The starting design was an antibody Fv modelled against the exodeoxyribonuclease 7 small subunit from Planococcaceae. Its heavy chain lay on a largely acidic surface, and its light chain on a patch of lysines and hydrophobic residues. All structures and binding outcomes described here were computed, not measured.

Target sequence: MANEKQTFQTSINELEEIVQVLETGEVPLEDAIEMYKKGMKLSKFCHDQLTKAEEQLVSIMDDSGKEKPFEPTGEEGNKQ

Starting design, numbered sequentially along each chain: VH: QITLKESGPTLVKPTQTLTLTCTFSGFSDDKPADLPSWIRQPPGKALEWLASILPADFKRYNPSLKSRLTVTKDTSKNQVVLTMTNMDPVDTATYYCAREKQGAFDYWGQGTLVTVSS VL: DIQMTQSPSSLSTSVGDRVTITCRASQDIGYDLAWYQQKPGKAPKLLIYDASTLASGVASRFSGSGSGTDFTFTISSLQPEDVATYFCQQALFSPVTFGQGTKLEIK

Here is the predicted structure of the unmutated complex.
Amino acid sequence: MANEKQTFQTSINELEEIVQVLETGEVPLEDAIEMYKKGMKLSKFCHDQLTKAEEQLVSIMDDSGKEKPFEPTGEEGNKQ
Amino acid sequence: QITLKESGPTLVKPTQTLTLTCTFSGFSDDKPADLPSWIRQPPGKALEWLASILPADFKRYNPSLKSRLTVTKDTSKNQVVLTMTNMDPVDTATYYCAREKQGAFDYWGQGTLVTVSS
Amino acid sequence: DIQMTQSPSSLSTSVGDRVTITCRASQDIGYDLAWYQQKPGKAPKLLIYDASTLASGVASRFSGSGSGTDFTFTISSLQPEDVATYFCQQALFSPVTFGQGTKLEIK
């Protein structure tokens, strides 16, 4: 099974390439439309991957951030 | 009518550089930026994409082989040239040029078998 | 790289039979899948692209379906000229990758 982190990096690299090619203004319209469509698919993939990573980070912070209710000074334990 | 034909040496010694030429014709006037891609197939194994030329002369290479590959075009001759350095017996394969359209390869050359051996 | 795994690796069946070949992608590739036929000593021939769209001039007995990671290629009624190796290809992620192939023979 391919590593999703590796696929994310190669997709970002391809998105950068697509943008560079389109920015030249030298691409025939039909080819530019197809490149744009692929760029949108890759952008959605990358966005979904970042959303999953954010959800995982929030879940990790929730677990490690489970602290007793804050207590007034003198009993200071966790500050988070 | 779309035609593609690969040409070049059929026997190469280890460490030598392979140069293959794809001569093509019949590509639409409406799509002058369409250029053939290079794909190889070791005997009895899966096809492996090698390189493509994008619009505005940008190049894409298979990352596993990028350091060994160069693809160039000569539009005056309707040719795309692949150069692959430091050939090894594992590079023995049939080399194809093919037209890519929307991610699929709809027209292929007949292929040329390149054997790498002492 | 996206791995494309075909099943079965080989298949022997009779003229007139329905043939089904599957292709699994290691990641979701949407509909960006093509099927090819390759006869010995010949270049591949595109049969299907976008998972289910028949290429021009391809017989209607060939069909494809699926999306995401699981795809199916079907020959509705096997003909003698269909003896070949069949393989899938994904086009969404770089590098473009191909399945290892399914060798189809007639009993």
């Amino acid at each position: 099974m391919a590593n999703e982190k590796q696929t994310f990096q190669t997709s970002i690299n391809e998105l950068e390439e697509i943008v560079q090619v389109l920015e030249t203004g030298e691409v025939p319209l039909e080819d530019a439309i197809e490149m744009y469509k692929k760029g949108m698919k890759l952008s959605k993939f990358c966005h979904d991957q970042l959303t999953k990573a954010e959800e995982q980070l929030v879940s990790i912070m929730d677990d490690s951030g489970k602290e007793k209710p804050f207590e007034p000074t003198g009993e200071e334990g966790n500050k988070q | 009518q779309i035609t593609l034909k690969e040409s070049g040496p059929t026997l190469v010694k280890p460490t030598q550089t392979l140069t293959l030429t794809c001569t093509f014709s019949g590509f639409s006037d409406d799509k002058p930026a369409d250029l053939p891609s290079w794909i190889r197939q070791p005997p009895g194994k899966a096809l492996e994409w090698l390189a493509s030329i994008l619009p505005a002369d940008f190049k894409r290479y298979n990352p596993s082989l990028k350091s060994r590959l160069t693809v160039t075009k000569d539009t005056s001759k309707n040719q795309v040239v692949l150069t692959m350095t430091n050939m090894d017996p594992v590079d023995t394969a049939t080399y194809y040029c093919a037209r890519e359209k929307q991610g699929a390869f709809d027209y292929w050359g007949q292929g040329t078998l390149v054997t790498v051996s002492s | 790289d996206i791995q494309m795994t075909q099943s079965p690796s080989s298949l022997s069946t009779s003229v007139g039979d329905r043939v089904t070949i599957t292709c699994r992608a290691s990641q979701d590739i949407g509909y960006d899948l093509a099927w090819y036929q390759q006869k010995p000593g010949k270049a591949p021939k595109l049969l299907i692209y976008d998972a289910s769209t028949l290429a021009s001039g391809v017989a209607s007995r060939f069909s494809g379906s699926g999306s995401g990671t699981d795809f199916t290629f079907t020959i509705s009624s096997l003909q003698p000229e269909d003896v070949a190796t069949y393989f899938c290809q994904q086009a969404l992620f770089s590098p473009v990758t191909f399945g290892q192939g399914t060798k189809l023979e007639i009993k």

Heavy-chain K31 and K101 formed salt bridges with target E30, and heavy-chain R60 with target E14 and E17. Light-chain D32 paired with target K41, while light-chain L92 and F93 together covered target L42 and F45. This design was the initial template, the best so far, on which changes were made.

Under light-chain D32E/A91G/L92W/F93P, predicted binding was far worse than the template's. No reliable pose emerged. Proline may have distorted the loop while removing the ring that had rested on target T7, L42 and F45, although no change was tested alone.

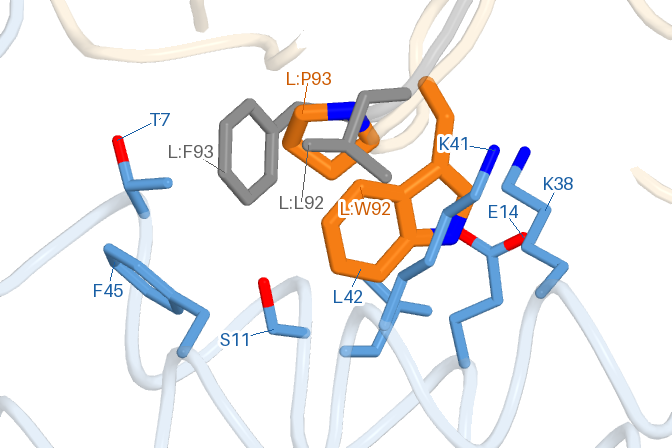
Light-chain L92W/F93P overlaid on the template pose near target K41, L42 and F45, with old side chains gray, new ones orange and target residues blue. In every panel, a dashed line is a polar contact in that particular model; the text goes by what most predictions agree on, which may be fewer bonds.

Carrying heavy-chain R60N/K101A and light-chain F93P/S94G, the binder was greatly impaired in predicted binding relative to the template. Its placement was uncertain, but the neutral heavy-chain replacements could not have kept the salt bridges to target E14, E17 and E30, and the light-chain phenyl ring was again absent.

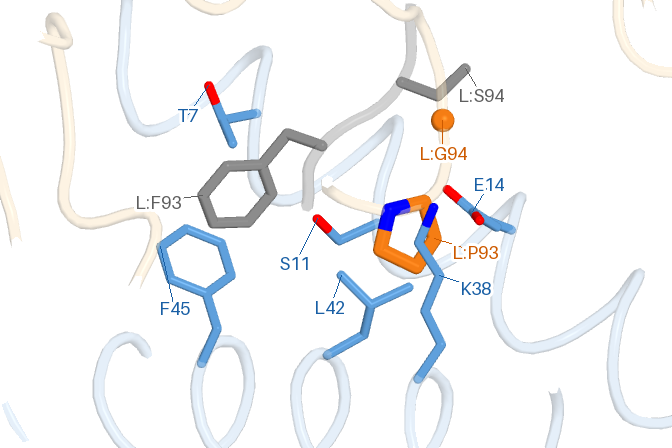
Light-chain F93P/S94G overlaid on the template pose near target T7, E14, L42 and F45.

Heavy-chain K31H/F58S/R60H/K101Y sharply reduced predicted binding. The new contacts could not be established. The changes removed positive charges facing target E14, E17 and E30, along with a ring lying on target Q20 and V21, so poorer charge pairing and packing were both possible causes.

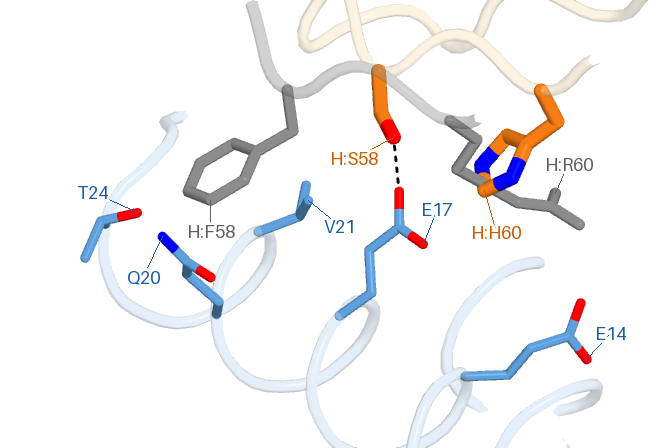
Heavy-chain F58S/R60H beside target E14, E17, Q20 and V21.

After heavy-chain D34N and light-chain D32L/L92E, the interface was predicted to be far less stable. The model settled on no dependable arrangement. Leucine could not replace the salt bridge from light-chain D32 to target K41, and glutamate probably suited the hydrophobic target L42 poorly.

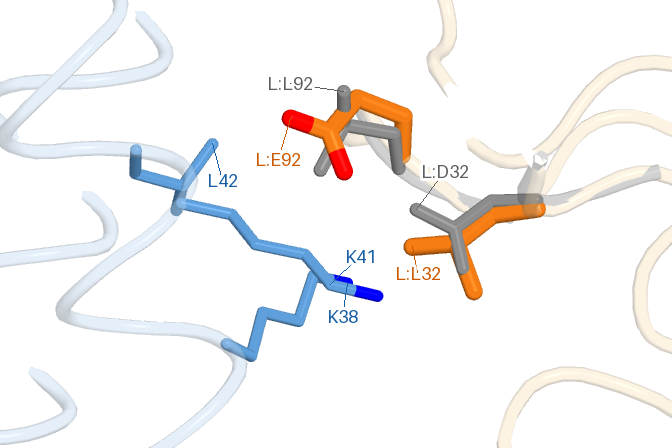
Light-chain D32L/L92E superposed on the template pose near target K38, K41 and L42.

Under heavy-chain A33F/P55M and light-chain F93Q/S94Y, computed binding was far worse. Heavy-chain P55 had fitted against target V27 and M35, and light-chain F93 against target L42 and F45. Both nonpolar contacts may have suffered, but the pose was too uncertain to show this.

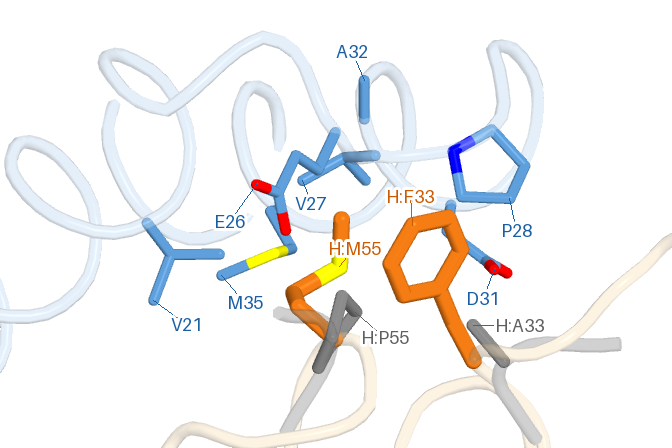
Heavy-chain A33F/P55M overlaid on the template pose near target V27, D31 and M35.

With heavy-chain F58I/R60Y and light-chain F93S, the binder was predicted to be severely impaired relative to the template. It could not be placed reliably. Tyrosine lacked the charge that had paired with target E14 and E17, and serine offered little to cover target F45.

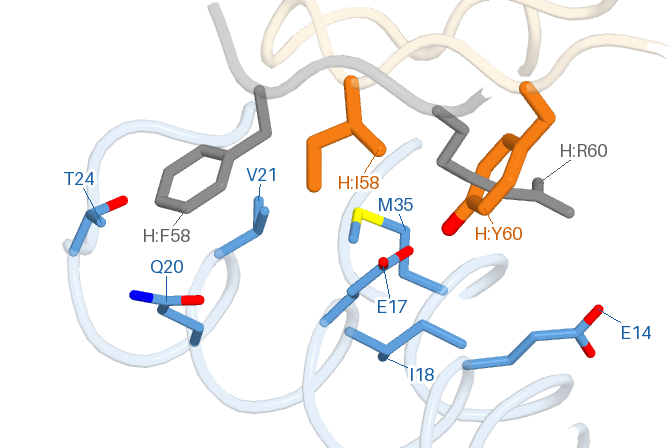
Heavy-chain F58I/R60Y beside target E14, E17, Q20 and V21.

The effect of heavy-chain A33M and light-chain Q27L/F93Y was to reduce predicted binding. Heavy-chain M33, like alanine, only grazed target D31, and light-chain Y93 retained the packing on target T7, L42 and F45. Light-chain L27 still touched target T7 but lost the hydrogen bond to it and the contact with target E4. Those losses, or the added tyrosine hydroxyl near nonpolar residues, may have been responsible.

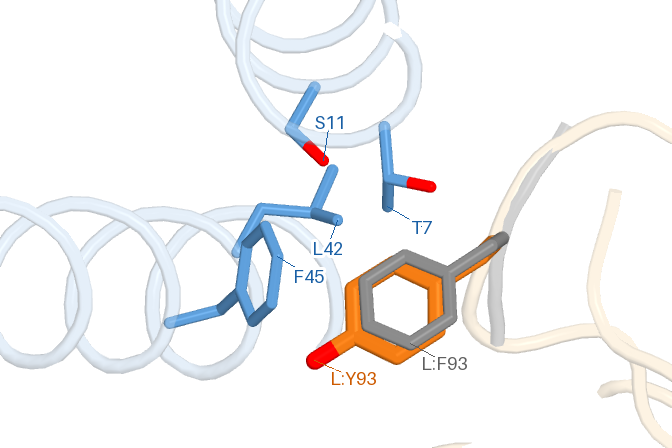
Light-chain F93Y beside target T7, S11, L42 and F45.

After heavy-chain K31T/A56G/R60K, the modelled interface was about as stable as before, and the template was retained. The salt bridge from heavy-chain K31 to target E30 disappeared, as did the packing of heavy-chain A56 on target T24. Heavy-chain K60 paired with target E14 but not E17. The lost contacts appeared dispensable, at least with this positive charge preserved.

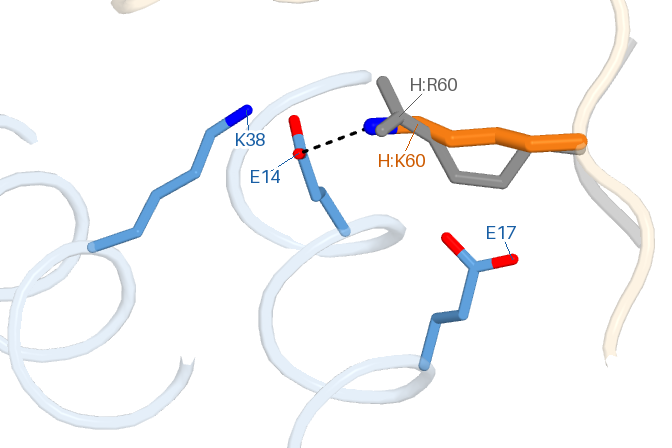
Heavy-chain R60K beside target E14, E17 and K38.

Under heavy-chain K31H/L54R/P55A and light-chain L92Y, binding was predicted to be far worse. The original residues had contacted target E30, E17, V27 and M35 from the heavy chain, and target K41 and L42 from the light chain. Arginine might have been expected to suit target E17, but without a trustworthy pose the cause remained unresolved.

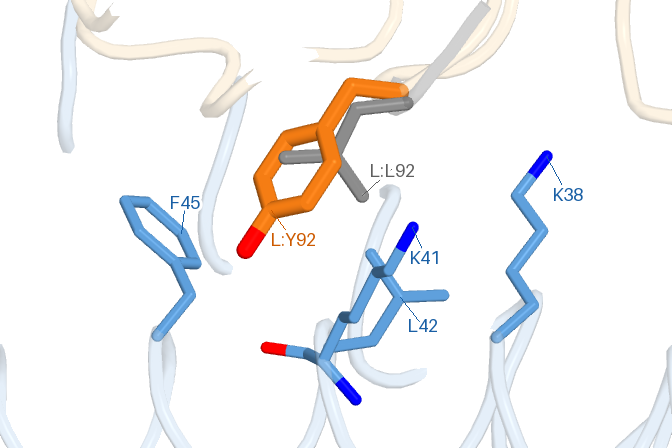
Light-chain L92Y superposed on the template pose near target K38, K41, L42 and F45.

Carrying heavy-chain P55L/F58I and light-chain F93S, the binder was impaired in predicted binding compared with the template. Its position was poorly defined. Each replaced residue had supplied packing, on target V27 and M35, Q20 and V21, and T7, L42 and F45 respectively, suggesting a poorer nonpolar fit.

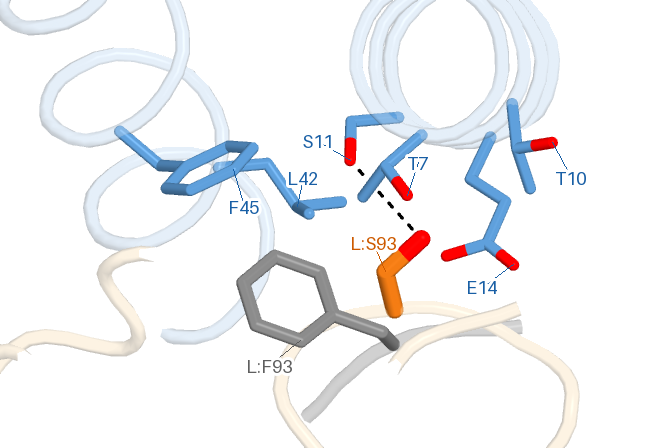
Light-chain F93S beside target T7, L42 and F45.

Heavy-chain F58I/D106A with light-chain G30L boosted predicted binding, and this design became the template. Light-chain L30 lay against target K41, where glycine had made no lasting contact; the long hydrocarbon stem of lysine can accommodate such a neighbour. Heavy-chain I58 contacted target E17 and Q20 instead of Q20 and V21, while heavy-chain position 106 stayed out of contact. Elsewhere, heavy-chain K31, L54 and P55 lost their contacts with target E30, E17 and M35, respectively. The added leucine was a plausible contributor, but its effect was not isolated.

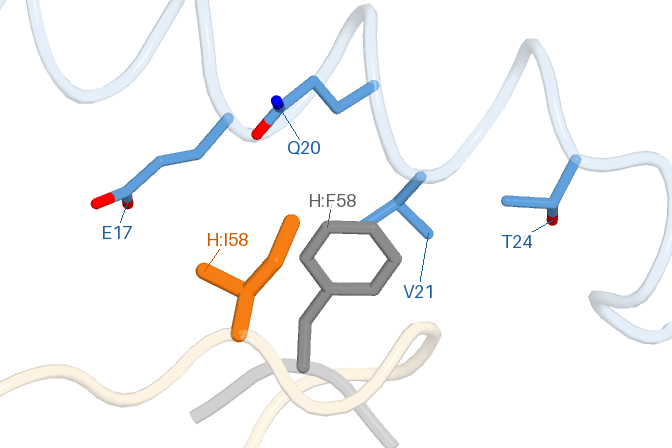
Heavy-chain F58I beside target E17, Q20, V21 and T24.

After heavy-chain K101Y and light-chain Q27H/L92W, the interface was predicted to be far less stable than that of the new template. The binder adopted a different pose. Light-chain H27 lost the hydrogen bond and packing with target T7. Light-chain W92 still lay on target K38, K41 and L42 but lacked the backbone hydrogen bond to K38, perhaps because its bulk displaced the loop. Heavy-chain position 101 made no persistent contact in either design.

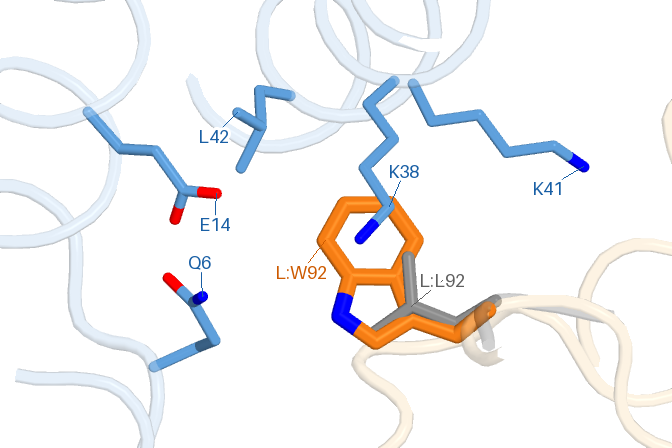
Light-chain L92W near target K38, K41 and L42, with the template overlaid on the new pose.

Under heavy-chain A33P and light-chain L92D/S94I, computed binding was far worse. No credible pose was obtained. Aspartate probably could not reproduce the packing of light-chain L92 on target K38, K41 and L42, and proline may have strained the heavy-chain loop that had touched target D31.

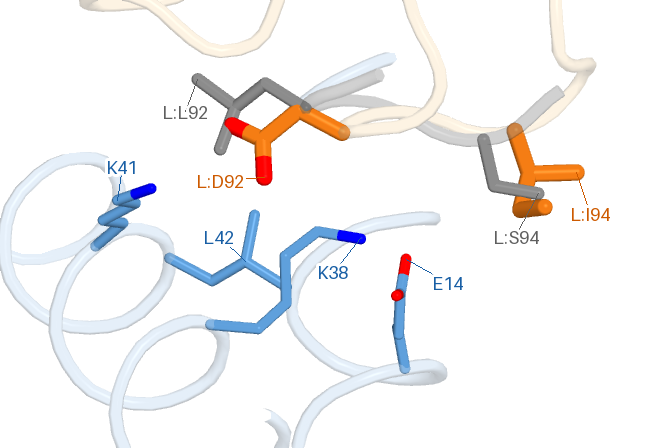
Light-chain L92D/S94I overlaid on the template pose near target E14, K38, K41 and L42.

Carrying heavy-chain D34N/E100T/Q102H and light-chain S94Y, the binder was improved in predicted binding and became the template. Heavy-chain D34 had sat near the like-charged target D31; asparagine instead packed there and made a backbone hydrogen bond, plausibly relieving repulsion. Heavy-chain Q102 had packed and hydrogen-bonded with target E34, whereas histidine made a backbone hydrogen bond there and also bonded to target K37. Heavy-chain T100 stayed out of contact, and light-chain Y94 only brushed the target.

Nearby, heavy-chain S28 and A33 gained hydrogen bonds to target E30 and D31, respectively, and heavy-chain D29 met target P28. Heavy-chain P55 parted from target V21, and heavy-chain R60 from target E14. No single change could be credited.

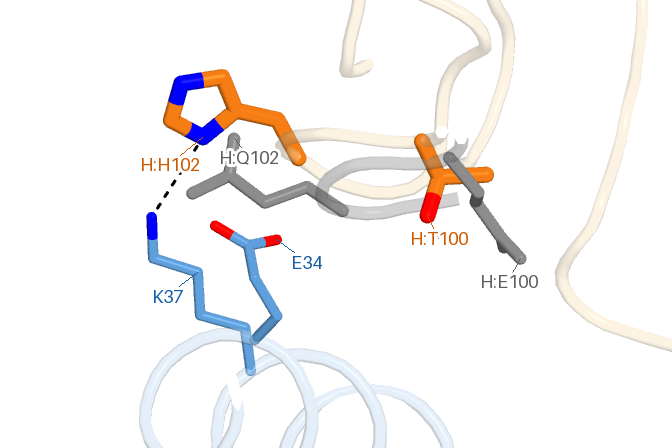
Heavy-chain E100T/Q102H near target E34 and K37, with the previous template overlaid on the new pose.

Heavy-chain A33N/I58V/G103H with light-chain A91D greatly reduced predicted binding. Heavy-chain H103 gained contacts with target E34 and K38, heavy-chain N33 hydrogen-bonded to target D31, and light-chain D91 kept the backbone bond to target K38. However, the smaller heavy-chain V58 scarcely reached target E17. Heavy-chain S28 lost its bond to target E30, heavy-chain N34 and R99 lost their polar links to target D31, and light-chain D28 approached the like-charged target D48. These costs apparently outweighed the gains.

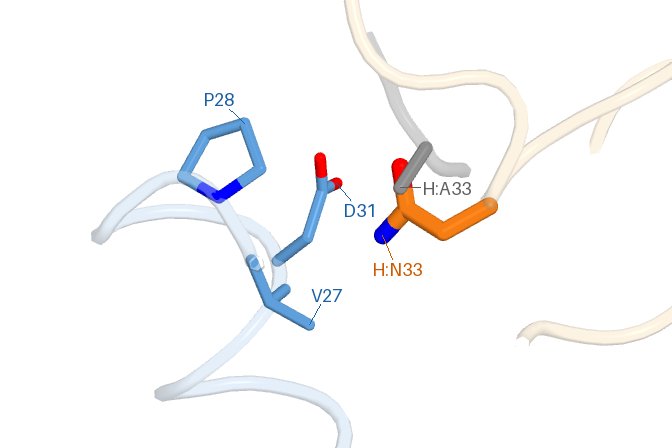
Heavy-chain A33N beside target V27, P28 and D31.

The best design overall carried heavy-chain D34N/F58I/E100T/Q102H/D106A and light-chain G30L/S94Y. Its interface was modelled with confidence, and its predicted binding was far better than that of the starting design.

Final design: VH: QITLKESGPTLVKPTQTLTLTCTFSGFSDDKPANLPSWIRQPPGKALEWLASILPADIKRYNPSLKSRLTVTKDTSKNQVVLTMTNMDPVDTATYYCARTKHGAFAYWGQGTLVTVSS VL: DIQMTQSPSSLSTSVGDRVTITCRASQDILYDLAWYQQKPGKAPKLLIYDASTLASGVASRFSGSGSGTDFTFTISSLQPEDVATYFCQQALFYPVTFGQGTKLEIK

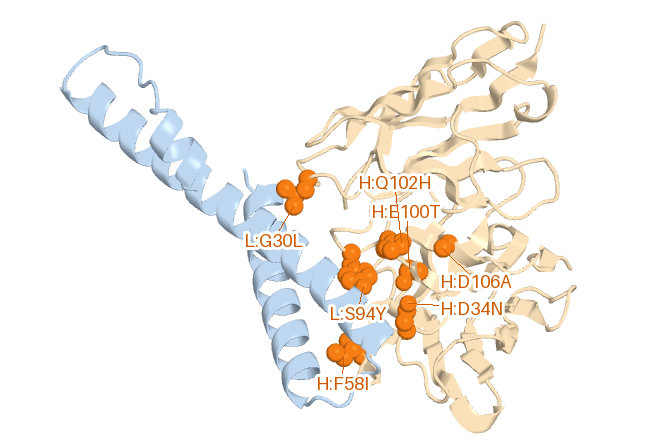
The final complex, with the target pale blue, the binder pale orange and side chains differing from the start as orange spheres.

On the light chain, the predictions favored nonpolar packing bordered by polar partners. Light-chain L30, L92 and F93 covered target K41, L42 and F45, light-chain D32 and D50 paired with target K41, light-chain D28 with target K52, and light-chain Q27 hydrogen-bonded to target T7. Opposite target E30, D31 and E34, they favored hydrogen-bonding or basic residues: heavy-chain S28, N34, R99 and H102, supported by the small heavy-chain A33. Heavy-chain P55 covered target V27 and M35, while heavy-chain I58 and R60 gave target E17 packing and a positive charge.

The predictions disfavored designs that replaced light-chain F93, Q27 or heavy-chain P55, made light-chain L92 acidic or aromatic, or removed the charge at heavy-chain position 60. These preferences were inferred from grouped changes, and context mattered: heavy-chain D34N and F58I and light-chain S94Y each appeared both in poorer designs and in the best one.